The starting design is a nanobody of 116 residues, set against a saposin B-type domain-containing protein from Ancylostoma.

Target sequence: MKGIIVFLVLLCMITPTNQNDCETCLFVMSGYEMFPAVFPTLTGKKLEDFTCSEAKRHRKSEKLCHKLIKEVTQSKTLAKKLKEDYNKETIVYDFCKSELSEKYCP

Starting design: QVQLVESGGGLVQPGGRLRLSCAASGFYFSFYVLQWYRQSPGTERELVAAINSDGDIKDYGDSVKGRFTISRDNAKTTVYLEMNSLKPEDTATYYCSASEPLRGYWGRGTQVTVSS

Co-folded model of the target and the binder:
């Protein structure tokens, strides 16, 4: 049972973090759009903090949540697209797949 | 199987009171934001009240602020709407809703009629 076998077992036990990042991205982008529709008084930093607190409650990365929201809010194009009323699931998936600076979903 | 079952609707005079309840099952209730919506014939469904997972953040539609109170009991998996100083314009079907960013559920609705 040499180092090669232990190394392969460790590789097999390491689940892809991309799945967790994908789920976090989908949760955060959907939540950032949904929460102000339900809580109209949540705006700006309050909305970000609320969204990322809910992400943490659901065992999603709070750090990644803040990173995602900061990227979207610093881009007028992305911020406008996220607020469109139609095709919300497609919009969120496209963000997490290709439109954000990093690819979080396959 | 997910269920949201509203109760407590009925006919009441203007200035009256009602308490709506929504009993939930089949999902992790404490993970969800809970809402009450209402819809009158010929109108869009409108948000009446919302309460976050912990119950410490609440928001209300402008037309019901100060008259309606939302609350939740996570141990009983139930959300409530206390309705005071009722007006004819509050007449609608009231729907319970449970949401988290990736999933949402609706109840069947309960009728509230405010008429003299």
């Amino acid at each position: 049972m040499k180092g090669i076998i232990v190394f392969l077992v460790l590789l097999c036990m390491i689940t892809p973090t991309n799945q967790n990042d994908c789920e976090t991205c989908l949760f955060v982008m959907s939540g950032y759009e949904m929460f102000p529709a339900v809580f109209p008084t949540l705006t700006g930093k309050k909305l970000e903090d609320f969204t990322c607190s809910e992400a943490k409650r659901h065992r999603k990365s709070e750090k990644l949540c803040h990173k995602l929201i900061k990227e979207v809010t610093q881009s007028k194009t992305l911020a406008k697209k996220l607020k469109e009323d139609y095709n919300k699931e497609t919009i969120v998936y496209d963000f997490c797949k290709s439109e954000l600076s990093e690819k979080y979903c396959p | 199987q997910v269920q949201l079952v509203e109760s407590g609707g009925g006919l009441v005079q203007p200035g009256g009171r009602l308490r709506l309840s929504c009993a939930a099952s089949g999902f992790y209730f404490s993970f969800y934001v809970l809402q009450w919506y209402r819809q009158s014939p010929g109108t869009e469904r409108e948000l009446v009240a919302a309460i976050n997972s912990d119950g410490d953040i609440k928001d209300y539609g402008d037309s019901v602020k100060g008259r309606f109170t939302i609350s939740r009991d996570n141990a009983k998996t139930t959300v409530y709407l206390e309705m005071n100083s009722l007006k004819p314009e509050d007449t609608a079907t009231y729907y319970c809703s449970a949401s988290e960013p990736l999933r949402g559920y609706w109840g069947r609705g309960t009728q509230v009629t405010v008429s003299s």

Residues are numbered sequentially along each chain, without an antibody numbering scheme. All structures and changes in binding described here come from computation, and none has been measured.

The nanobody sits across a largely helical surface and a neighbouring loop. From CDR3, Pro101 lies against the target's Phe27, Ser30, Gly31 and Phe35, Leu102 against Leu26 and Phe27, and Ser99 against Met34. The binder's Gln35, Leu47 and Ala50 gather around target Val38, while Val33, Ala50, Ile57 and Asp59 meet target Phe39. Asp59 also touches Pro40 and hydrogen bonds to Thr41 in the target's loop.

Further along the target, Phe50 is covered by Asn52 and Ile57 of CDR2. The binder's Ser53 hydrogen bonds to target Glu54, its Asp54 forms a salt bridge with target Arg57, and its Phe31 rests on target His58, with a hydrogen bond from the backbone. Each trial alters the best design so far, called the parent.

## Trial 1: Asn52Phe

Asn52Phe, in CDR2, is predicted to be deleterious. Asparagine lies against target Phe50, and the new ring also reaches Phe39 and Glu54. Binder Ser53 gains a hydrogen bond to target Arg57 but loses the one to Glu54, while the Phe31 backbone bond to His58 and the Ala50 contact with Val38 disappear. The ring probably makes room for itself at its neighbours' expense.

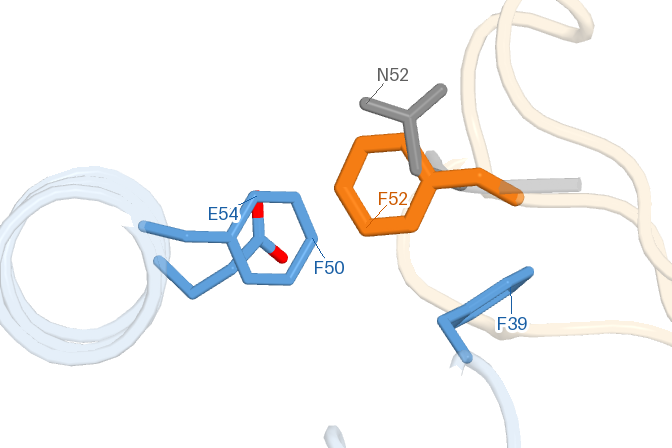
Asn52Phe beside target Phe39, Phe50 and Glu54, with the old side chain in gray, the new one in orange and target residues in blue. Dashes in these pictures mark polar contacts in a single prediction; some don't hold up in repeat predictions, and the text doesn't count them.

## Trial 2: Pro101Arg

With Pro101Arg, the design ranks far lower. Proline fits against the target helix at Phe27, Ser30, Gly31 and Phe35, whereas the arginine variant cannot be placed reliably. A long, charged side chain is plausibly a poor match for this close, mostly nonpolar surface, and CDR3 also loses proline's backbone restraint.

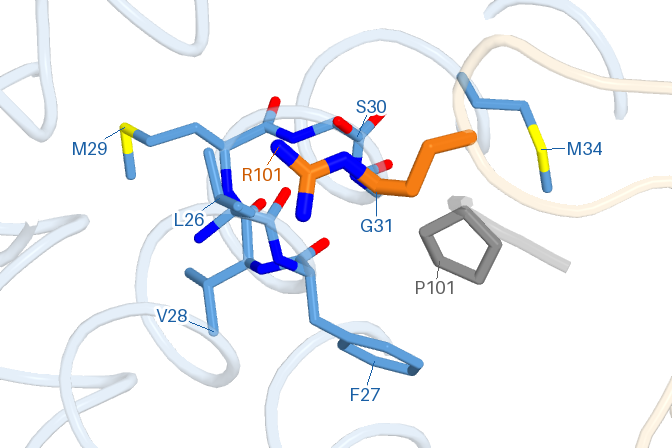
Pro101Arg laid onto the parent's pose, with target Leu26 through Gly31 and Met34.

## Trial 3: Asn52Leu

The Asn52Leu variant is predicted to bind more weakly. Leucine adds target Phe39 to the existing Phe50 contact, and the backbone of binder Ser30 finds a hydrogen bond to target Arg57, although Ser53 no longer leans on that arginine. As with phenylalanine, binder Phe31 loses its bond to His58 and Ala50 leaves Val38, which suggests that hydrophobic bulk here unsettles the wider fit.

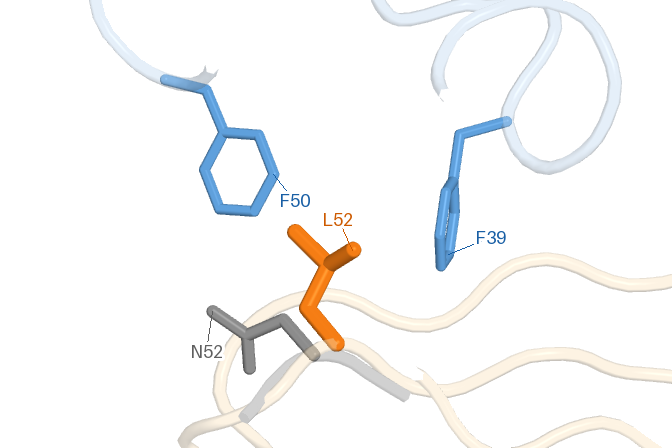
Asn52Leu with target Phe39 and Phe50.

## Trial 4: Pro101Phe

Pro101Phe is expected to hurt greatly. Proline's seat between target Phe27 and Phe35 again gives way to an uncertain binding mode. Since an aromatic residue fares as badly as a charged one, the likely requirement is proline's compact shape or rigidity, which hydrophobicity alone cannot supply.

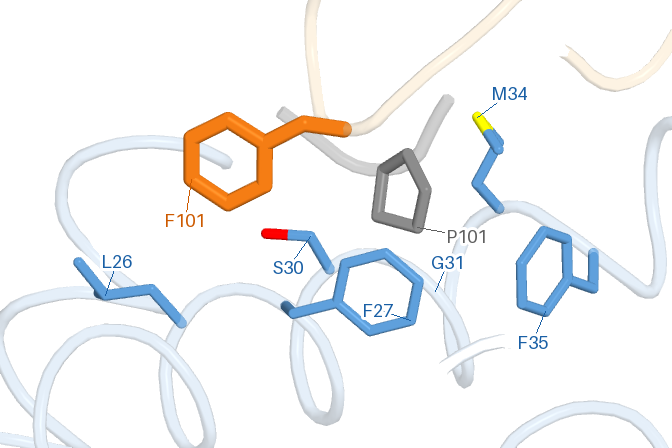
Pro101Phe with target Leu26, Phe27, Ser30, Gly31, Met34 and Phe35.

## Trial 5: Ser53Thr

Ser53Thr, in CDR2, is predicted to be beneficial. Serine hydrogen bonds to target Glu54 and rests against Arg57; threonine both bonds to and rests against each of them. A hydroxyl can donate to a carboxylate and accept from an arginine, and the added methyl may help orient it while filling space. This variant becomes the parent.

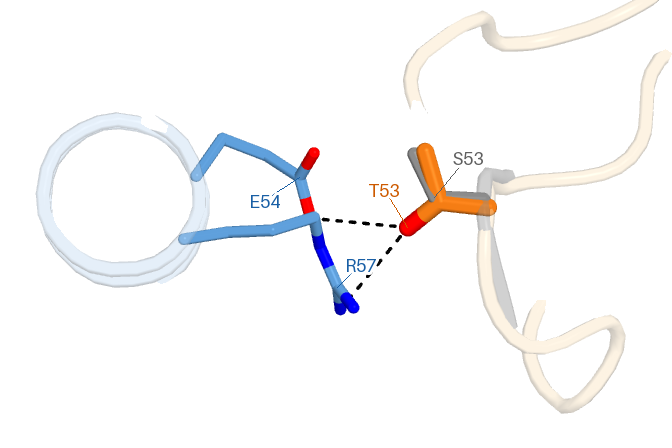
Ser53Thr with target Glu54 and Arg57.

## Trial 6: Glu100Asp

Glu100Asp is predicted to be neutral, and the parent is kept. This CDR3 glutamate only grazes target Phe27, Met34 and His58, and the shorter aspartate just skims the last two. Shortening the side chain preserves the charge and appears to sacrifice little.

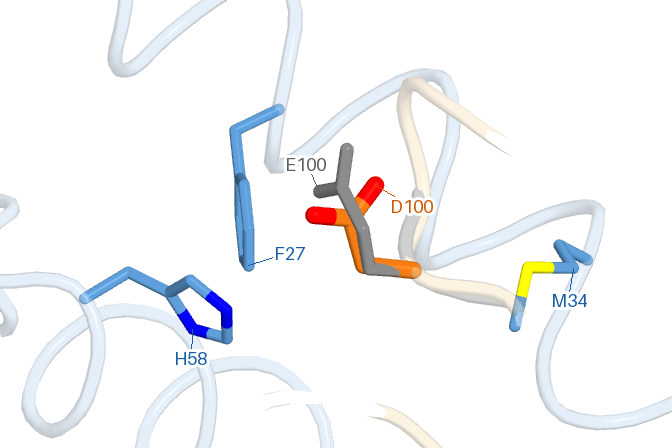
Glu100Asp with target Phe27, Met34 and His58.

## Trial 7: Val33Thr

The CDR1 variant Val33Thr ranks level with the parent and is not retained. Threonine has nearly the shape of valine and keeps its contact with target Phe39, while binder Asp59 settles against Thr41. A hydroxyl seems acceptable here when the shape is conserved.

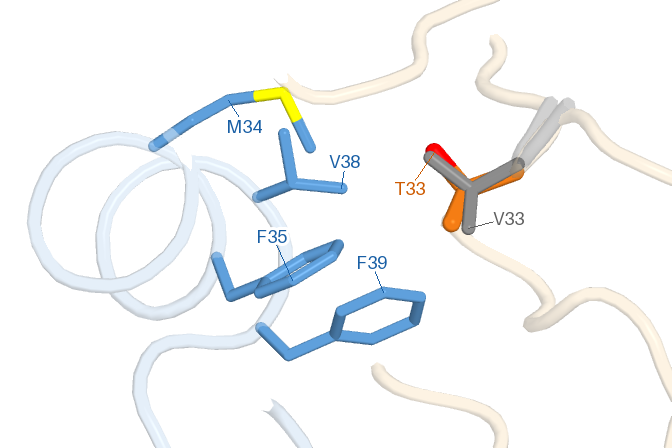
Val33Thr with target Met34, Phe35, Val38 and Phe39.

## Trial 8: Leu102Ile

Leu102Ile, in CDR3, is predicted to be strongly deleterious. Leucine lies against target Leu26 and Phe27, but isoleucine makes no lasting contact with the target. The two are isomers, so shape is the likely cause: branching next to the backbone may misdirect the side chain or alter the loop.

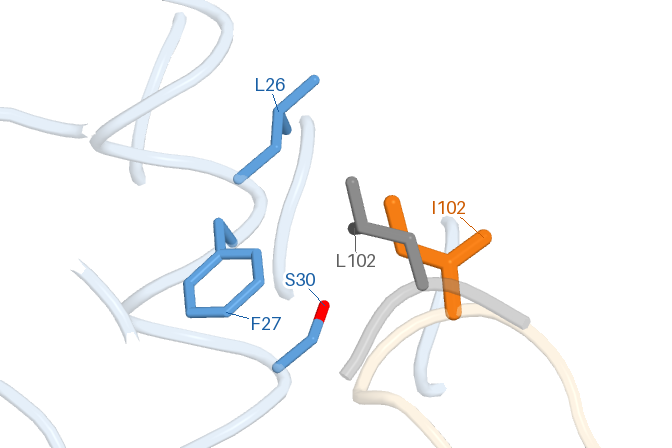
Leu102Ile with target Leu26, Phe27 and Ser30.

## Trial 9: Ile57Leu

Ile57Leu is expected neither to help nor to hurt, so isoleucine stays. Leucine preserves the contacts with target Phe39 and Phe50 and adds Leu42, while binder Asp59 loses touch with Pro40. Unlike position 102, this CDR2 site seems to accept either branching pattern.

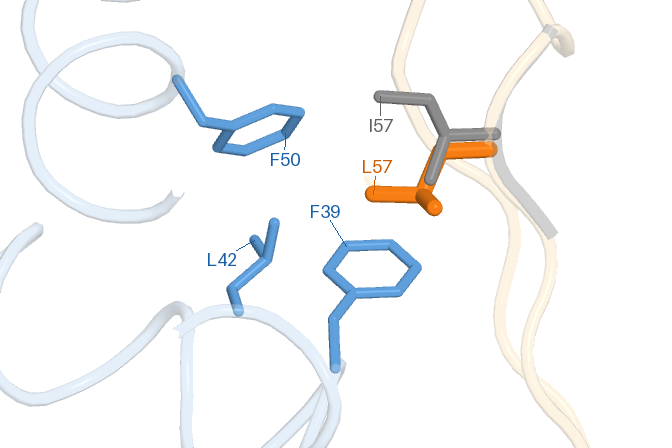
Ile57Leu with target Phe39, Leu42 and Phe50.

## Trial 10: Ala50Ile

Ala50Ile ranks far below the parent. The alanine methyl, at the base of CDR2, sits directly against target Val38 and Phe39, and with isoleucine no dependable pose emerges. A larger side chain probably has nowhere to go and holds the two surfaces apart.

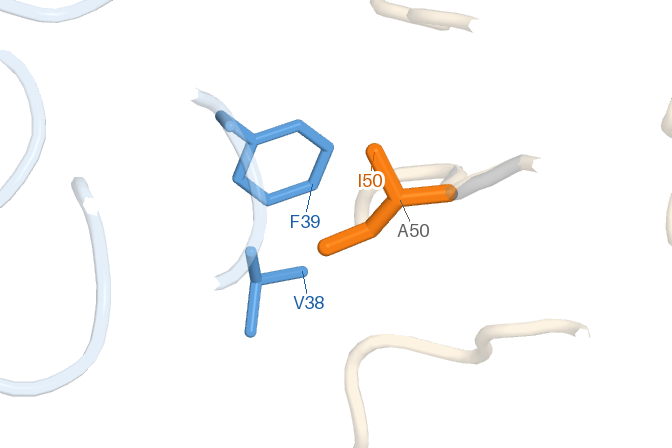
Ala50Ile laid onto the parent's pose, with target Val38 and Phe39.

## Trial 11: Ser99Trp

With Ser99Trp, the nanobody is predicted to bind much more weakly. Both residues touch target Met34, and the only other difference is an added contact between binder Asp59 and Thr41. The contacts do not explain the loss, though the large indole may crowd the base of CDR3.

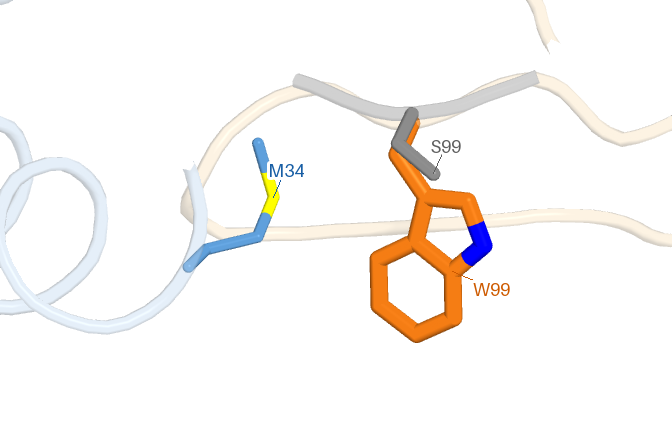
Ser99Trp with target Met34.

## Trial 12: Asn52Ser

Asn52Ser is expected to help. In the current parent, asparagine touches both target Phe39 and Phe50; serine touches only Phe50, and binder Asp59 comes to rest against Thr41. Together with the phenylalanine and leucine results, this suggests that a small polar residue lets the rest of CDR2 sit more comfortably. The new parent carries Asn52Ser + Ser53Thr.

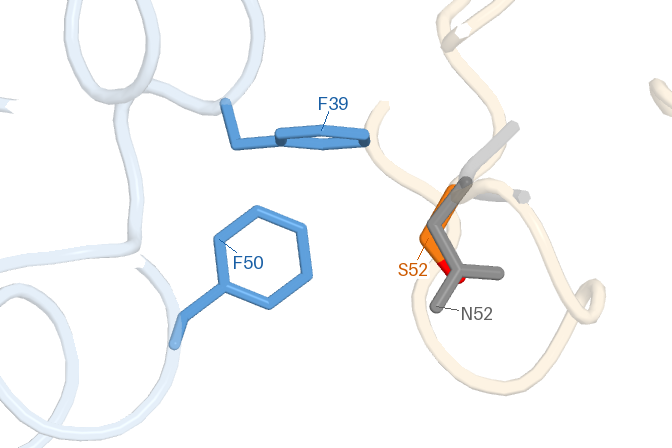
Asn52Ser with target Phe39 and Phe50.

## Trial 13: Ala50Leu

A large drop in predicted binding follows Ala50Leu. Where alanine fits against target Val38 and Phe39, leucine leaves the complex without a trustworthy arrangement. Moving the branch point outward offers no relief compared with isoleucine, so volume is the probable limit.

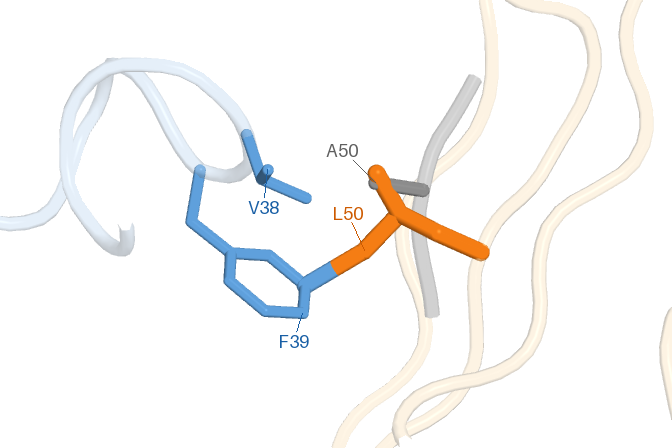
Ala50Leu with target Val38 and Phe39.

## Trial 14: Thr53Arg

Thr53Arg ranks lower than the parent. Arginine still lies along target Glu54 and Arg57, but it makes neither of threonine's hydrogen bonds and brings a positive charge close to Arg57. Binder Glu100 also loses contact with His58. The missing bonds and the repulsion likely outweigh any attraction to the target's glutamate.

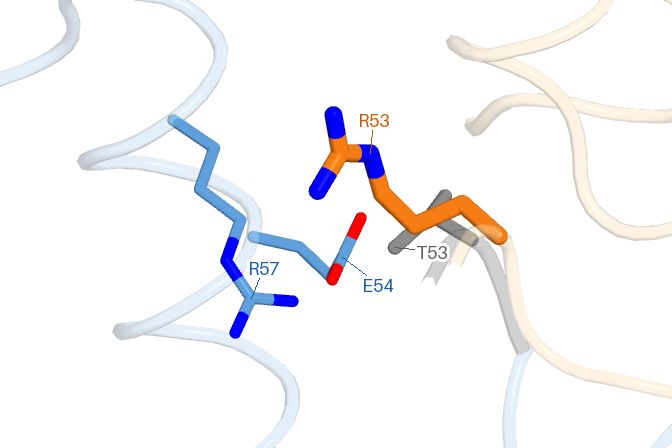
Thr53Arg with target Glu54 and Arg57.

## Trial 15: Glu100Asp

Glu100Asp, now made in the parent carrying Ser52, is again predicted to be neutral and is set aside. Here glutamate rests on target His58, whereas aspartate merely brushes His58 and Met34, and binder Ser99 slips off Met34. These contacts appear to contribute little.

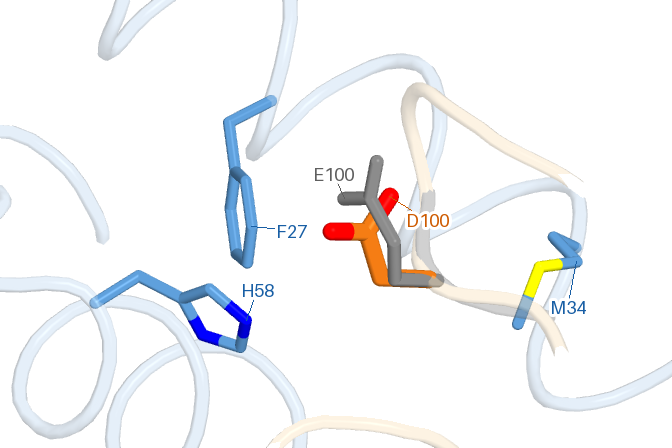
Glu100Asp with target Phe27, Met34 and His58.

## Trial 16: Asp59Thr

Asp59Thr leaves the ranking essentially unchanged, and aspartate is kept. Aspartate touches target Phe39, Pro40 and Thr41, hydrogen bonding to the backbone and side chain of Thr41; threonine bonds to the backbone of Val38 instead. Binder Val33 gains Met34, but Leu47 and Ala50 leave Val38, and Thr53 loses its bond to Arg57. The contacts do not make clear why so much rearrangement costs so little, though the new interactions may compensate.

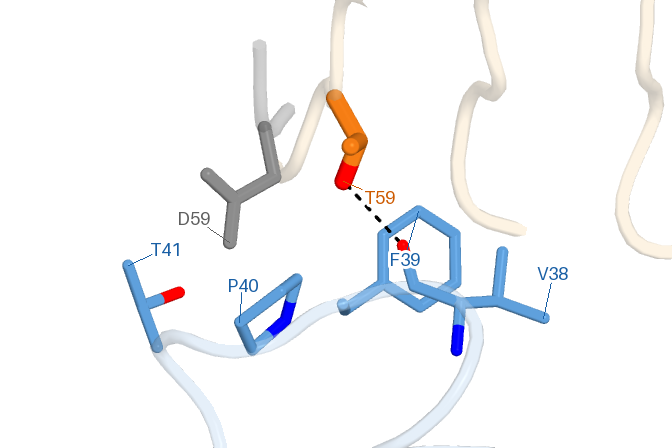
Asp59Thr with target Val38, Phe39, Pro40 and Thr41.

## Trial 17: Ile51Phe

Ile51Phe is expected to hurt substantially. Either residue has only glancing contact with target Phe39, yet the variant loses the salt bridge from binder Asp54 to Arg57, the Ala50 contact with Val38 and the Asp59 contact with Phe39, gaining only one between Val33 and Met34. Position 51 usually faces the nanobody's core, so the ring may distort CDR2 from within.

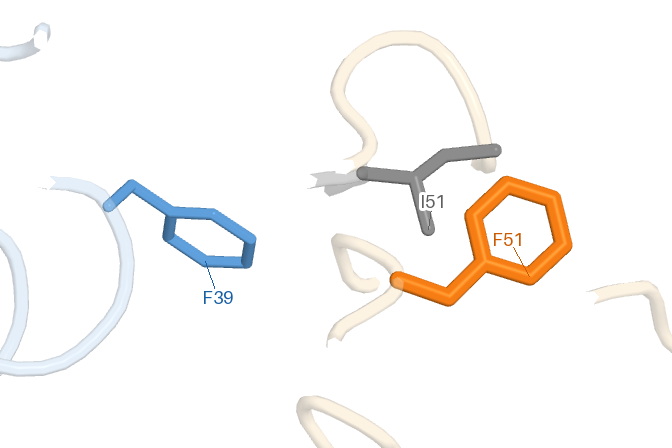
Ile51Phe with target Phe39.

## Trial 18: Ile57Ala

For Ile57Ala, the prediction is weaker binding. Isoleucine spans target Phe39 and Phe50, while alanine scarcely reaches Phe39. Binder Asp59 also stops resting against Thr41, and Glu100 against His58. Given that leucine is tolerated, the position seems to need enough hydrophobic bulk to bridge the two rings.

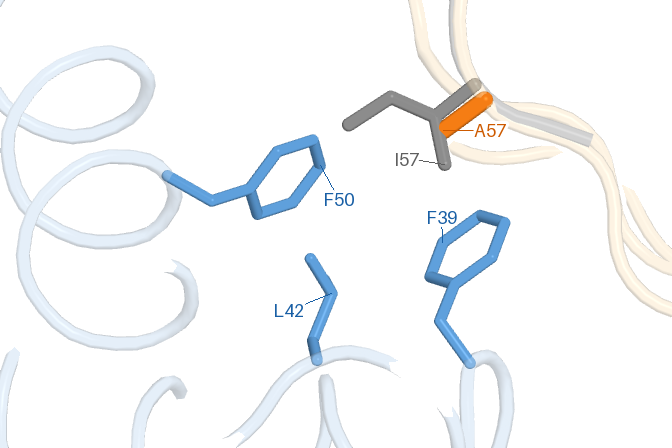
Ile57Ala with target Phe39, Leu42 and Phe50.

## Trial 19: Ser99Thr

Ser99Thr is predicted to make no appreciable difference, and serine remains. The contact with target Met34 becomes faint with threonine. Set beside the tryptophan result, this suggests that staying small matters more here than close contact with the methionine.

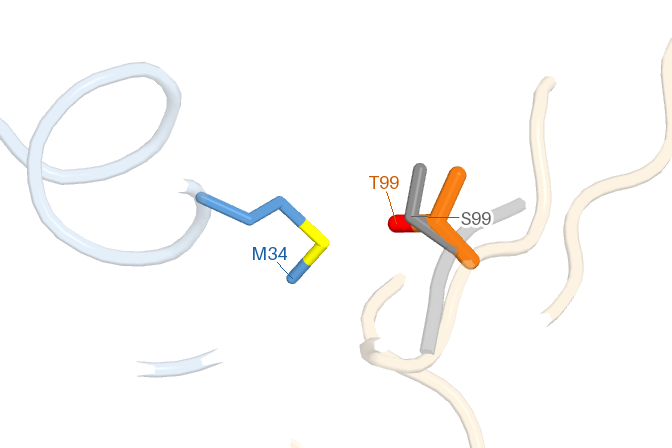
Ser99Thr with target Met34.

## The final design

The best design overall carries Asn52Ser + Ser53Thr. It ranks higher than the starting design, and its interface is predicted with confidence.

Final design: QVQLVESGGGLVQPGGRLRLSCAASGFYFSFYVLQWYRQSPGTERELVAAISTDGDIKDYGDSVKGRFTISRDNAKTTVYLEMNSLKPEDTATYYCSASEPLRGYWGRGTQVTVSS

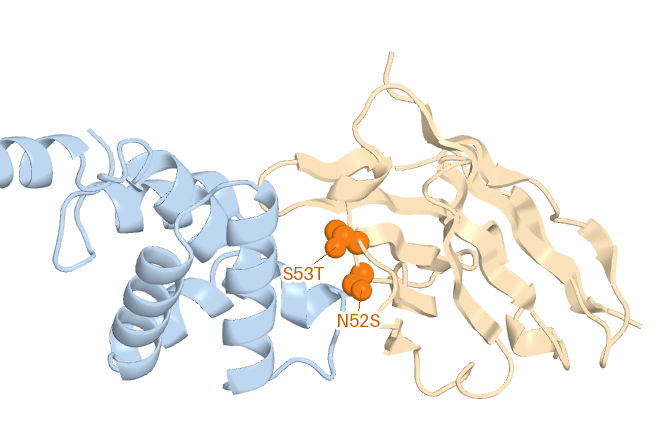
The whole final complex, with the target in pale blue, the binder in pale orange and the side chains that differ from the start as orange spheres.

## What the target wants from a binder

The predictions favor a close fit to the target's hydrophobic surface, where shape counts as much as chemistry. In CDR3, this means proline at 101 against the helix around target Gly31, leucine at 102 against Leu26 and Phe27, and a small residue at 99 beside Met34. In CDR2, it means alanine at 50 against target Val38 and Phe39, isoleucine or leucine at 57 across Phe39 and Phe50, and isoleucine at 51, probably to support the loop.

Toward the target's charged patch, the predictions favor a small serine at 52 and a threonine at 53 that bonds to both Glu54 and Arg57. The binder's Asp54 salt bridge accompanies this arrangement but is not tested directly. There is some latitude elsewhere, with threonine tolerated at 33, 59 and 99, and aspartate at 100.

The changes to avoid, on these predictions, are added bulk at binder positions 50, 51, 52, 99 and 101, isoleucine at 102, truncation at 57, and a positive charge at 53 next to the target's Arg57.